Side-chain replacements in a nanobody designed against 7,8-dihydroneopterin aldolase

The target was 7,8-dihydroneopterin aldolase from Legionellales: MDTLSIHQLKLMTLIGINPDERINPQMLTMDIVMQYDASHAIHSDDINHAINYANVTSAIEQLTQTTHFNLIEALAERTCELLLTKFPIGSITLTINKQPVDMPNIDHVSIAITRTCSVPIL

The starting nanobody, numbered sequentially along the chain, was: QVQLQESGGGLVQAGGSLRLSCAASGRTFVIADMGWFRQAPGKEREFVTAIRFSRGTTNYADSVKGRFTISRDNAKNTAYLQMNSLKPEDTAVYYCAGLILDLSSSEPDQIYWGQGTQVTVSS

Predicted complex (target, then binder):
């Protein structure tokens, strides 16, 4: 298994439980570490056999445009579900960073989760 | 809301072939798996085949291995079932099933069902 990483993907979205947070978008960053089998891409030198990181970032942007979350934990979970469903990824470690609105002496808080592709139930 | 539209059924002689299609439509969604179940008169609905849309890996019931082939077109959100060497015991209503993640909802992926299409194999 090989690793493709996207570092510091910047997203503007509604996030948080405070009333101002429900109407004012905030900047989040994501680190996305994806484990997959890169053997076909390595041997062919062909993007069609690799995970296209532009498509990964577009999928995440679409998610944040169609769904707004209260908690970064929920956003992280849903993002992992999306990516594992859409792309041939074996495992994802996702980190989301957010600066809390009520705690100016903290640079950011973060959630890091790891999720693995599950066996299909069909 | 996501919907599955099936097509391609009908009447065919034993030894013949048919091709079924199942297309997903709706607002923003992602297909995890798509496949077919079938139900013959007086019997329980049974699994036939499924394909994982991301990887293209397939699973087949023993009774159809070597005769049926499932494929998909990710761009069209469509699965296809090629049924060859059909037997009278393949006669059933075939139901498309999709395990689909609806991005406009907070719910996890769910199973969606097509309307069913009749396949009849005559002797």
């Amino acid at each position: 298994m090989d690793t493709l990483s996207i570092h510091q993907l910047k997203l503007m979205t509604l996030i948080g439980i405070n009333p101002d947070e429900r109407i004012n978008p905030q900047m989040l960053t994501m680190d996305i570490v994806m484990q997959y089998d890169a053997s076909h891409a390595i041997h062919s030198d062909d993007i069609n056999h690799a995970i296209n990181y532009a498509n990964v970032t577009s999928a995440i942007e679409q998610l944040t445009q169609t769904t707004h979350f209260n908690l970064i934990e929920a956003l992280a979970e849903r993002t992992c579900e999306l990516l594992l469903t859409k792309f041939p990824i074996g495992s994802i470690t996702l980190t989301i960073n957010k600066q809390p609105v009520d705690m100016p002496n903290i640079d950011h808080v973060s959630i890091a989760i790891t999720r693995t592709c599950s066996v299909p139930i069909l | 809301q996501v919907q599955l539209q099936e097509s391609g059924g009908g009447l065919v002689q034993a030894g013949g072939s048919l091709r079924l299609s199942c297309a997903a439509s709706g607002r923003t969604f992602v297909i995890a798996d798509m496949g077919w179940f079938r139900q013959a008169p007086g019997k329980e609905r049974e699994f036939v085949t499924a394909i994982r849309f991301s990887r293209g890996t397939t699973n087949y019931a023993d009774s159809v291995k070597g005769r049926f082939t499932i494929s998909r077109d990710n761009a069209k959100n469509t699965a296809y079932l090629q049924m060859n060497s059909l037997k009278p015991e393949d006669t059933a209503v075939y139901y498309c099933a999709g395990l689909i993640l609806d991005l406009s909802s907070s719910e996890p992926d769910q199973i969606y069902w097509g309307q069913g299409t009749q396949v009849t194999v005559s002797s």

All structures and effects on binding described here were predicted by computation, not measured.

The first variant, D33Y/G98A, was predicted to be strongly deleterious and was discarded. Binder D33 in CDR1 had rested against target L122, which G98 in CDR3 only grazed. The variant could not be placed reliably on the target, so its contacts were unknown, but enlarging both residues may have crowded L122.

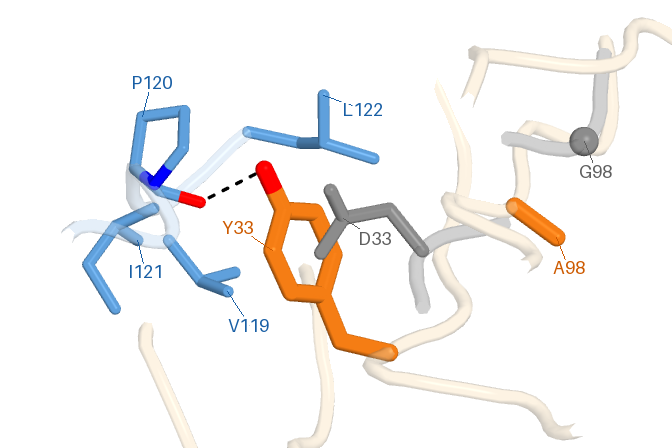
D33Y/G98A beside target V119 to L122, with old side chains in gray, new ones in orange and target residues in blue. These views use one predicted model apiece and draw its polar contacts as dashes; only those that persist from model to model count as bonds in the text.

With T28N/I31V in CDR1, predicted affinity rose, and this became the best design so far. Threonine had only brushed target Q62 and T66, whereas the asparagine amide formed a hydrogen bond to T66. Binder position 31 stayed in marginal contact with target T85. The new bond was a plausible cause, although the replacements were not tested separately.

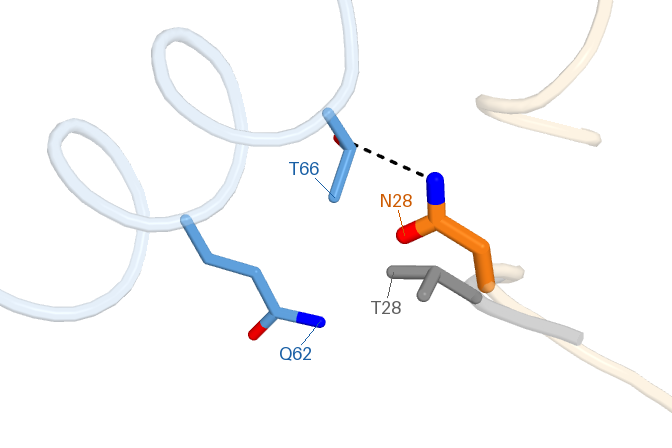
T28N beside target Q62 and T66.

S106T in CDR3 was predicted to be neutral and was not kept. Both side chains scarcely reached target R78, so the added methyl group had little to act on. Elsewhere, binder N28 switched its hydrogen bond from target T66 to Q62.

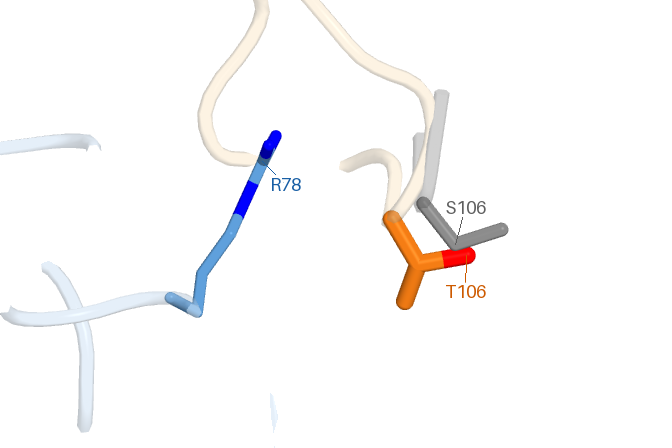
S106T beside target R78.

Predicted affinity fell with A50T/P108G, and the pair was set aside. Binder position 50 in CDR2 lay against target L122 before and after, while position 108 in CDR3 remained at the fringe of target R78 and E81. The contacts did not explain the loss, though exchanging rigid proline for glycine may have loosened the loop.

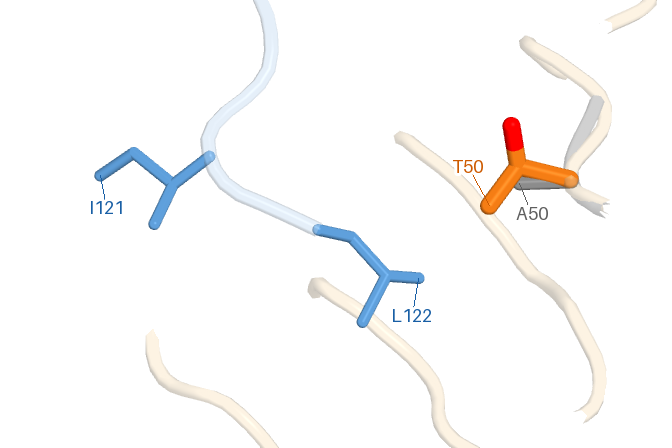
A50T beside target I121 and L122.

The CDR3 replacement D109P was predicted to be beneficial and was carried forward. Aspartate had hardly met target E81, whereas the proline ring settled against it. Removing a negative charge beside a glutamate, and stiffening the loop, could both have helped. Binder N28 also gained a hydrogen bond to target Q62, and binder L101 took over from L103 in contacting target L82.

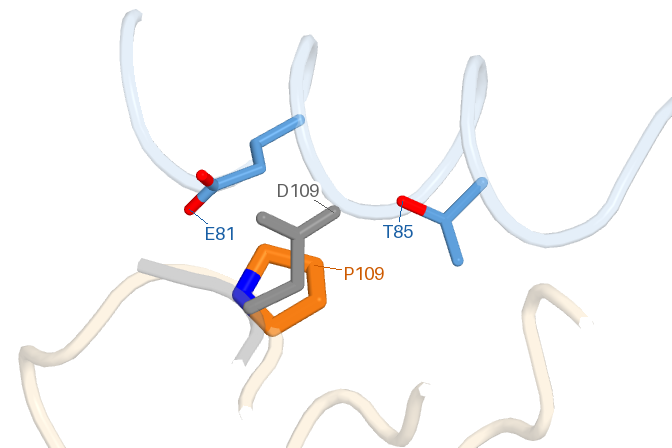
D109P beside target E81 and T85.

For L103Y in CDR3, predicted affinity was far lower than for the best design so far, and leucine stayed. Leucine had leaned on target Q62 and made a backbone hydrogen bond to T67. Tyrosine preserved both, added a hydrogen bond to Q62 and reached target L63 and L82. These gains did not account for the outcome; the rigid ring may have fitted between the helices only with strain.

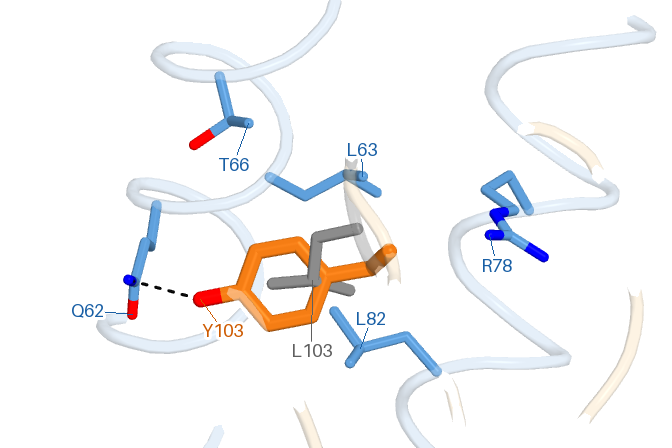
L103Y among target Q62, L63, T66, R78 and L82.

N28L/S104E was predicted to be harmful and was rejected. Leucine at binder position 28 still lay against target T66 but could not reproduce the hydrogen bond to Q62. In CDR3, S104 had skimmed target T66 and T67, whereas glutamate found no lasting partner, and neighbouring L103 lost its backbone bond to T67. Either replacement could have been responsible.

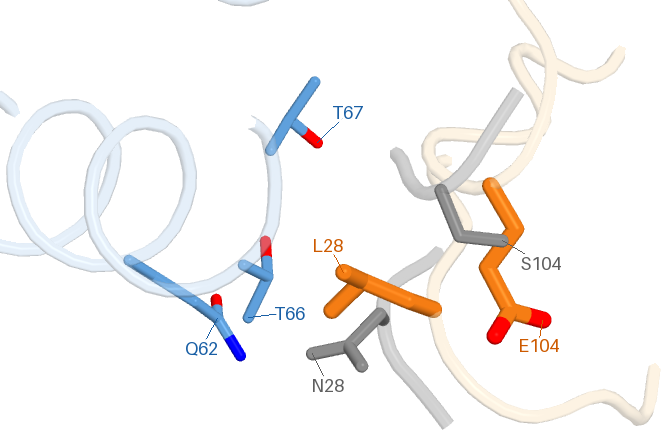
N28L/S104E beside target Q62, T66 and T67.

S104N/P109R lowered predicted affinity and was not retained. Asparagine gave up the serine's faint contacts. Arginine kept the proline's contact with target E81 and added hydrogen bonds involving target E81, T85 and S118. The richer contacts left the decline unexplained, although losing the proline's rigidity and ordering a long side chain may have outweighed them.

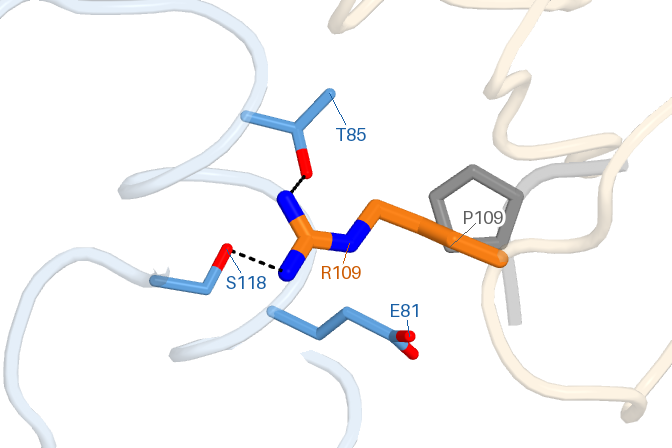
P109R beside target E81, T85 and S118.

Predicted affinity fell sharply with D33Q/R55G, which was dropped. Binder D33 had lain against target I121 and L122 and hydrogen-bonded to the L122 backbone, but glutamine kept only the packing with L122. In CDR2, glycine lost most of the arginine's contact with target P88, along with its bond to the I89 backbone. The cost could not be divided between the two sites.

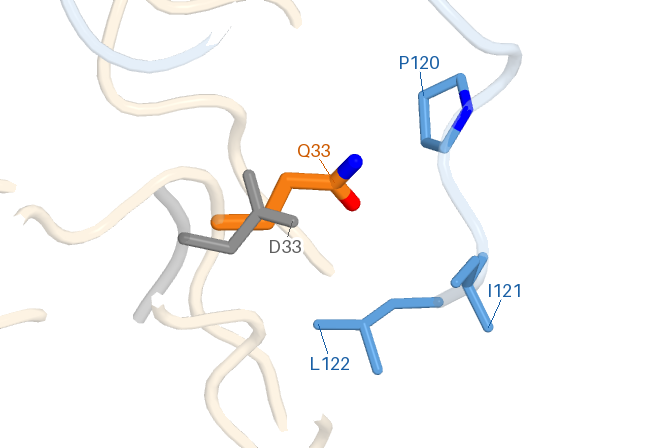
D33Q beside target P120, I121 and L122.

N59I in CDR2 was predicted to be harmless but offered no advantage, so asparagine remained. Isoleucine turned a glancing contact with target I121 into closer nonpolar packing, while binder R55 lost its bond to target I89. These changes may have offset each other, or both may have mattered little.

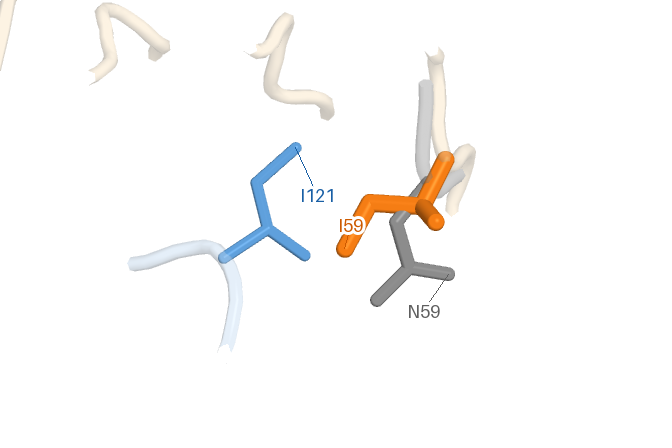
N59I beside target I121.

The single replacement R55L was predicted to be deleterious and was left out. Leucine still covered target P88 but could not hydrogen-bond to the I89 backbone. Since that bond had vanished in the preceding variant without a net penalty, the arginine's charge or reach may have counted for more than the bond itself.

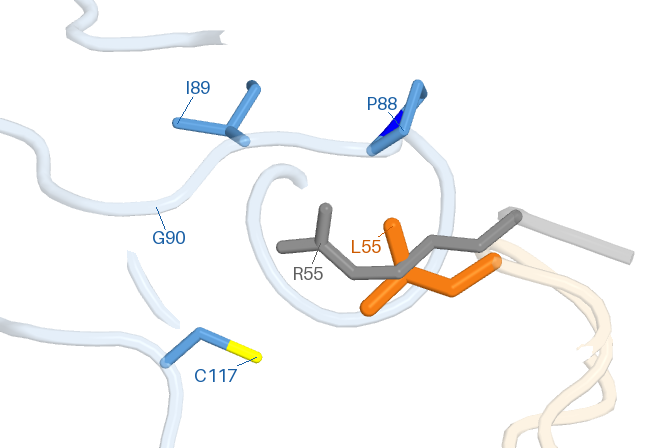
R55L beside target P88, I89, G90 and C117.

R52G in CDR2 gave a much lower predicted affinity, so arginine was retained. Its side chain had donated a hydrogen bond to the backbone of target P120 and lain along I121, whereas glycine made no persistent contact. Binder L99 picked up contacts with target V119 and P120, apparently too little to restore the hold on this terminal segment.

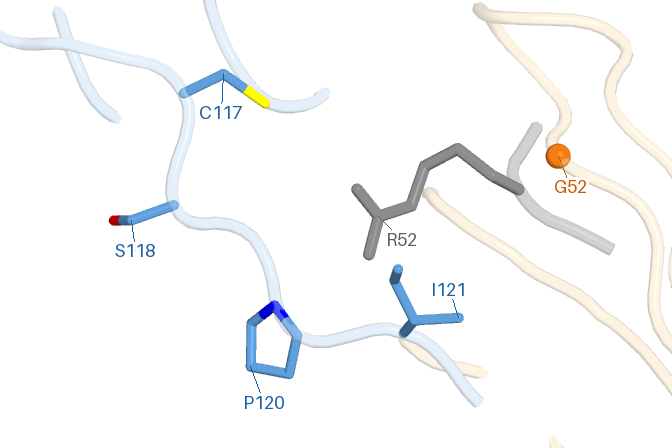
R52G beside target C117, S118, P120 and I121.

With T58Q in CDR2, predicted affinity was essentially unchanged, and the best design so far stood. Threonine had only just reached target I121, and glutamine engaged nothing consistently, suggesting a peripheral position.

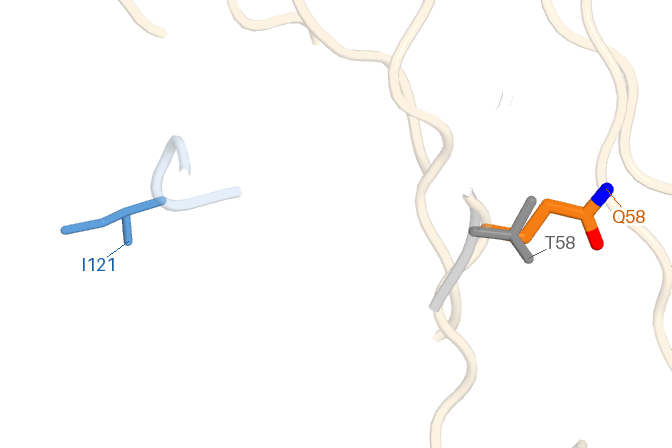
T58Q beside target I121.

A50T, now made alone, was predicted to be helpful and joined the best design so far. Like alanine, threonine sat against target L122, and its slightly larger side chain may have filled the space better. Binder S54 and L99 gained contacts with target P88 and P120 respectively, while binder R55 lost its bond to target I89. The earlier decline with A50T/P108G thus pointed to P108G, although that variant had also lacked D109P.

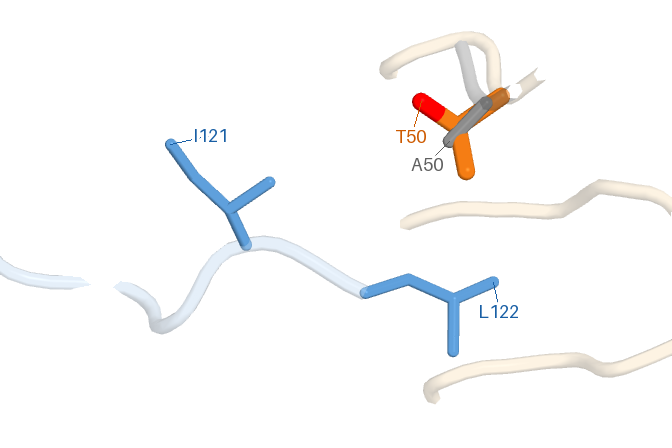
A50T beside target I121 and L122.

L101Y in CDR3 was predicted to be very harmful and was not adopted. Leucine had nestled among target R78, E81, L82 and T85. Tyrosine hydrogen-bonded to R78 and E81 but no longer met L82 or T85, and binder D102 lost its backbone bond to R78. Polar bonds appeared to be a poor substitute for a close aliphatic fit on this helix.

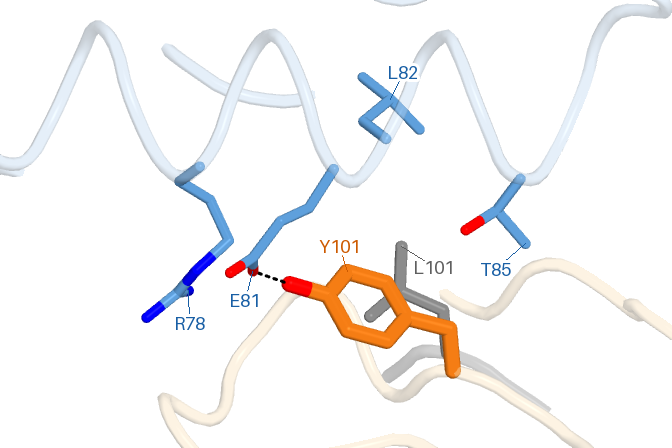
L101Y among target R78, E81, L82 and T85.

With L101I, predicted affinity also fell steeply, and leucine was again kept. Of the leucine's target partners, isoleucine retained only T85. Because the two side chains are isomers, the result implicated shape: branching next to the backbone probably kept isoleucine from seating in the same way.

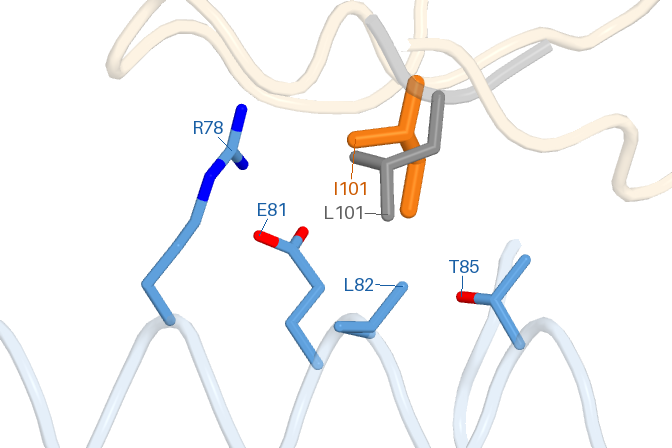
L101I among target R78, E81, L82 and T85.

L103M was predicted to be neutral and was not taken up. Methionine maintained the contact with target Q62 and the backbone bond to T67, and extended to target L63, T66 and L82. The site seemed to accommodate a flexible chain more readily than tyrosine, without rewarding the extra contact.

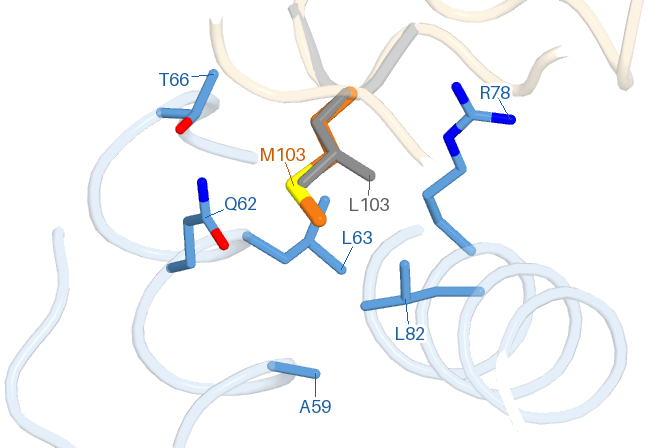
L103M among target A59, Q62, L63, T66, R78 and L82.

The best design overall carried T28N/I31V/A50T/D109P, with a confidently modelled interface and a far higher predicted affinity than the starting nanobody. Its sequence was: QVQLQESGGGLVQAGGSLRLSCAASGRNFVVADMGWFRQAPGKEREFVTTIRFSRGTTNYADSVKGRFTISRDNAKNTAYLQMNSLKPEDTAVYYCAGLILDLSSSEPPQIYWGQGTQVTVSS

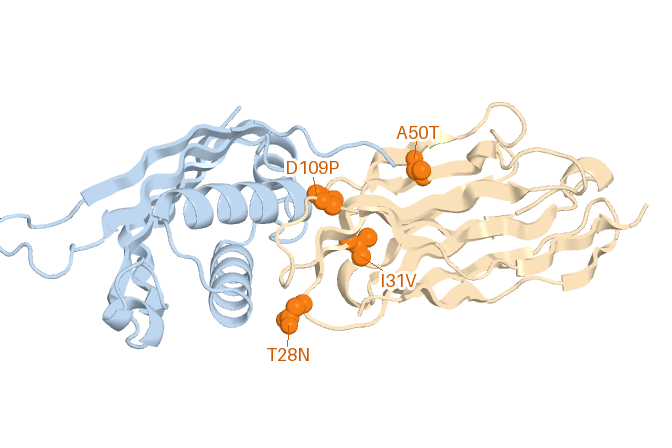
The final complex, with the target in pale blue, the binder in pale orange and side chains that differ from the start as orange spheres.

Taken together, the predictions favored a binder that held both the target's helices and its terminal segment. On the helices, they favored leucine at binder position 101, against target R78, E81, L82 and T85, and leucine or methionine at binder position 103. Backbone hydrogen bonds tied binder D102, S105 and E107 to target R78. Proline was preferred at binder position 109, beside target E81, and probably at 108. An amide at binder position 28, bonding to target Q62 and T66, also appeared useful, though it was never tested alone.

Along target V119 to L122, the predictions favored arginine at binder position 52, threonine at 50 and, on the evidence of paired replacements only, aspartate at 33. Arginine was also preferred at binder position 55, beside target P88. They disfavored tyrosine at binder position 101 or 103, isoleucine at 101 and removal of the CDR2 arginines, while the replacements at 58, 59 and 106 made little difference. Additional contacts or hydrogen bonds were not in themselves enough to raise predicted affinity.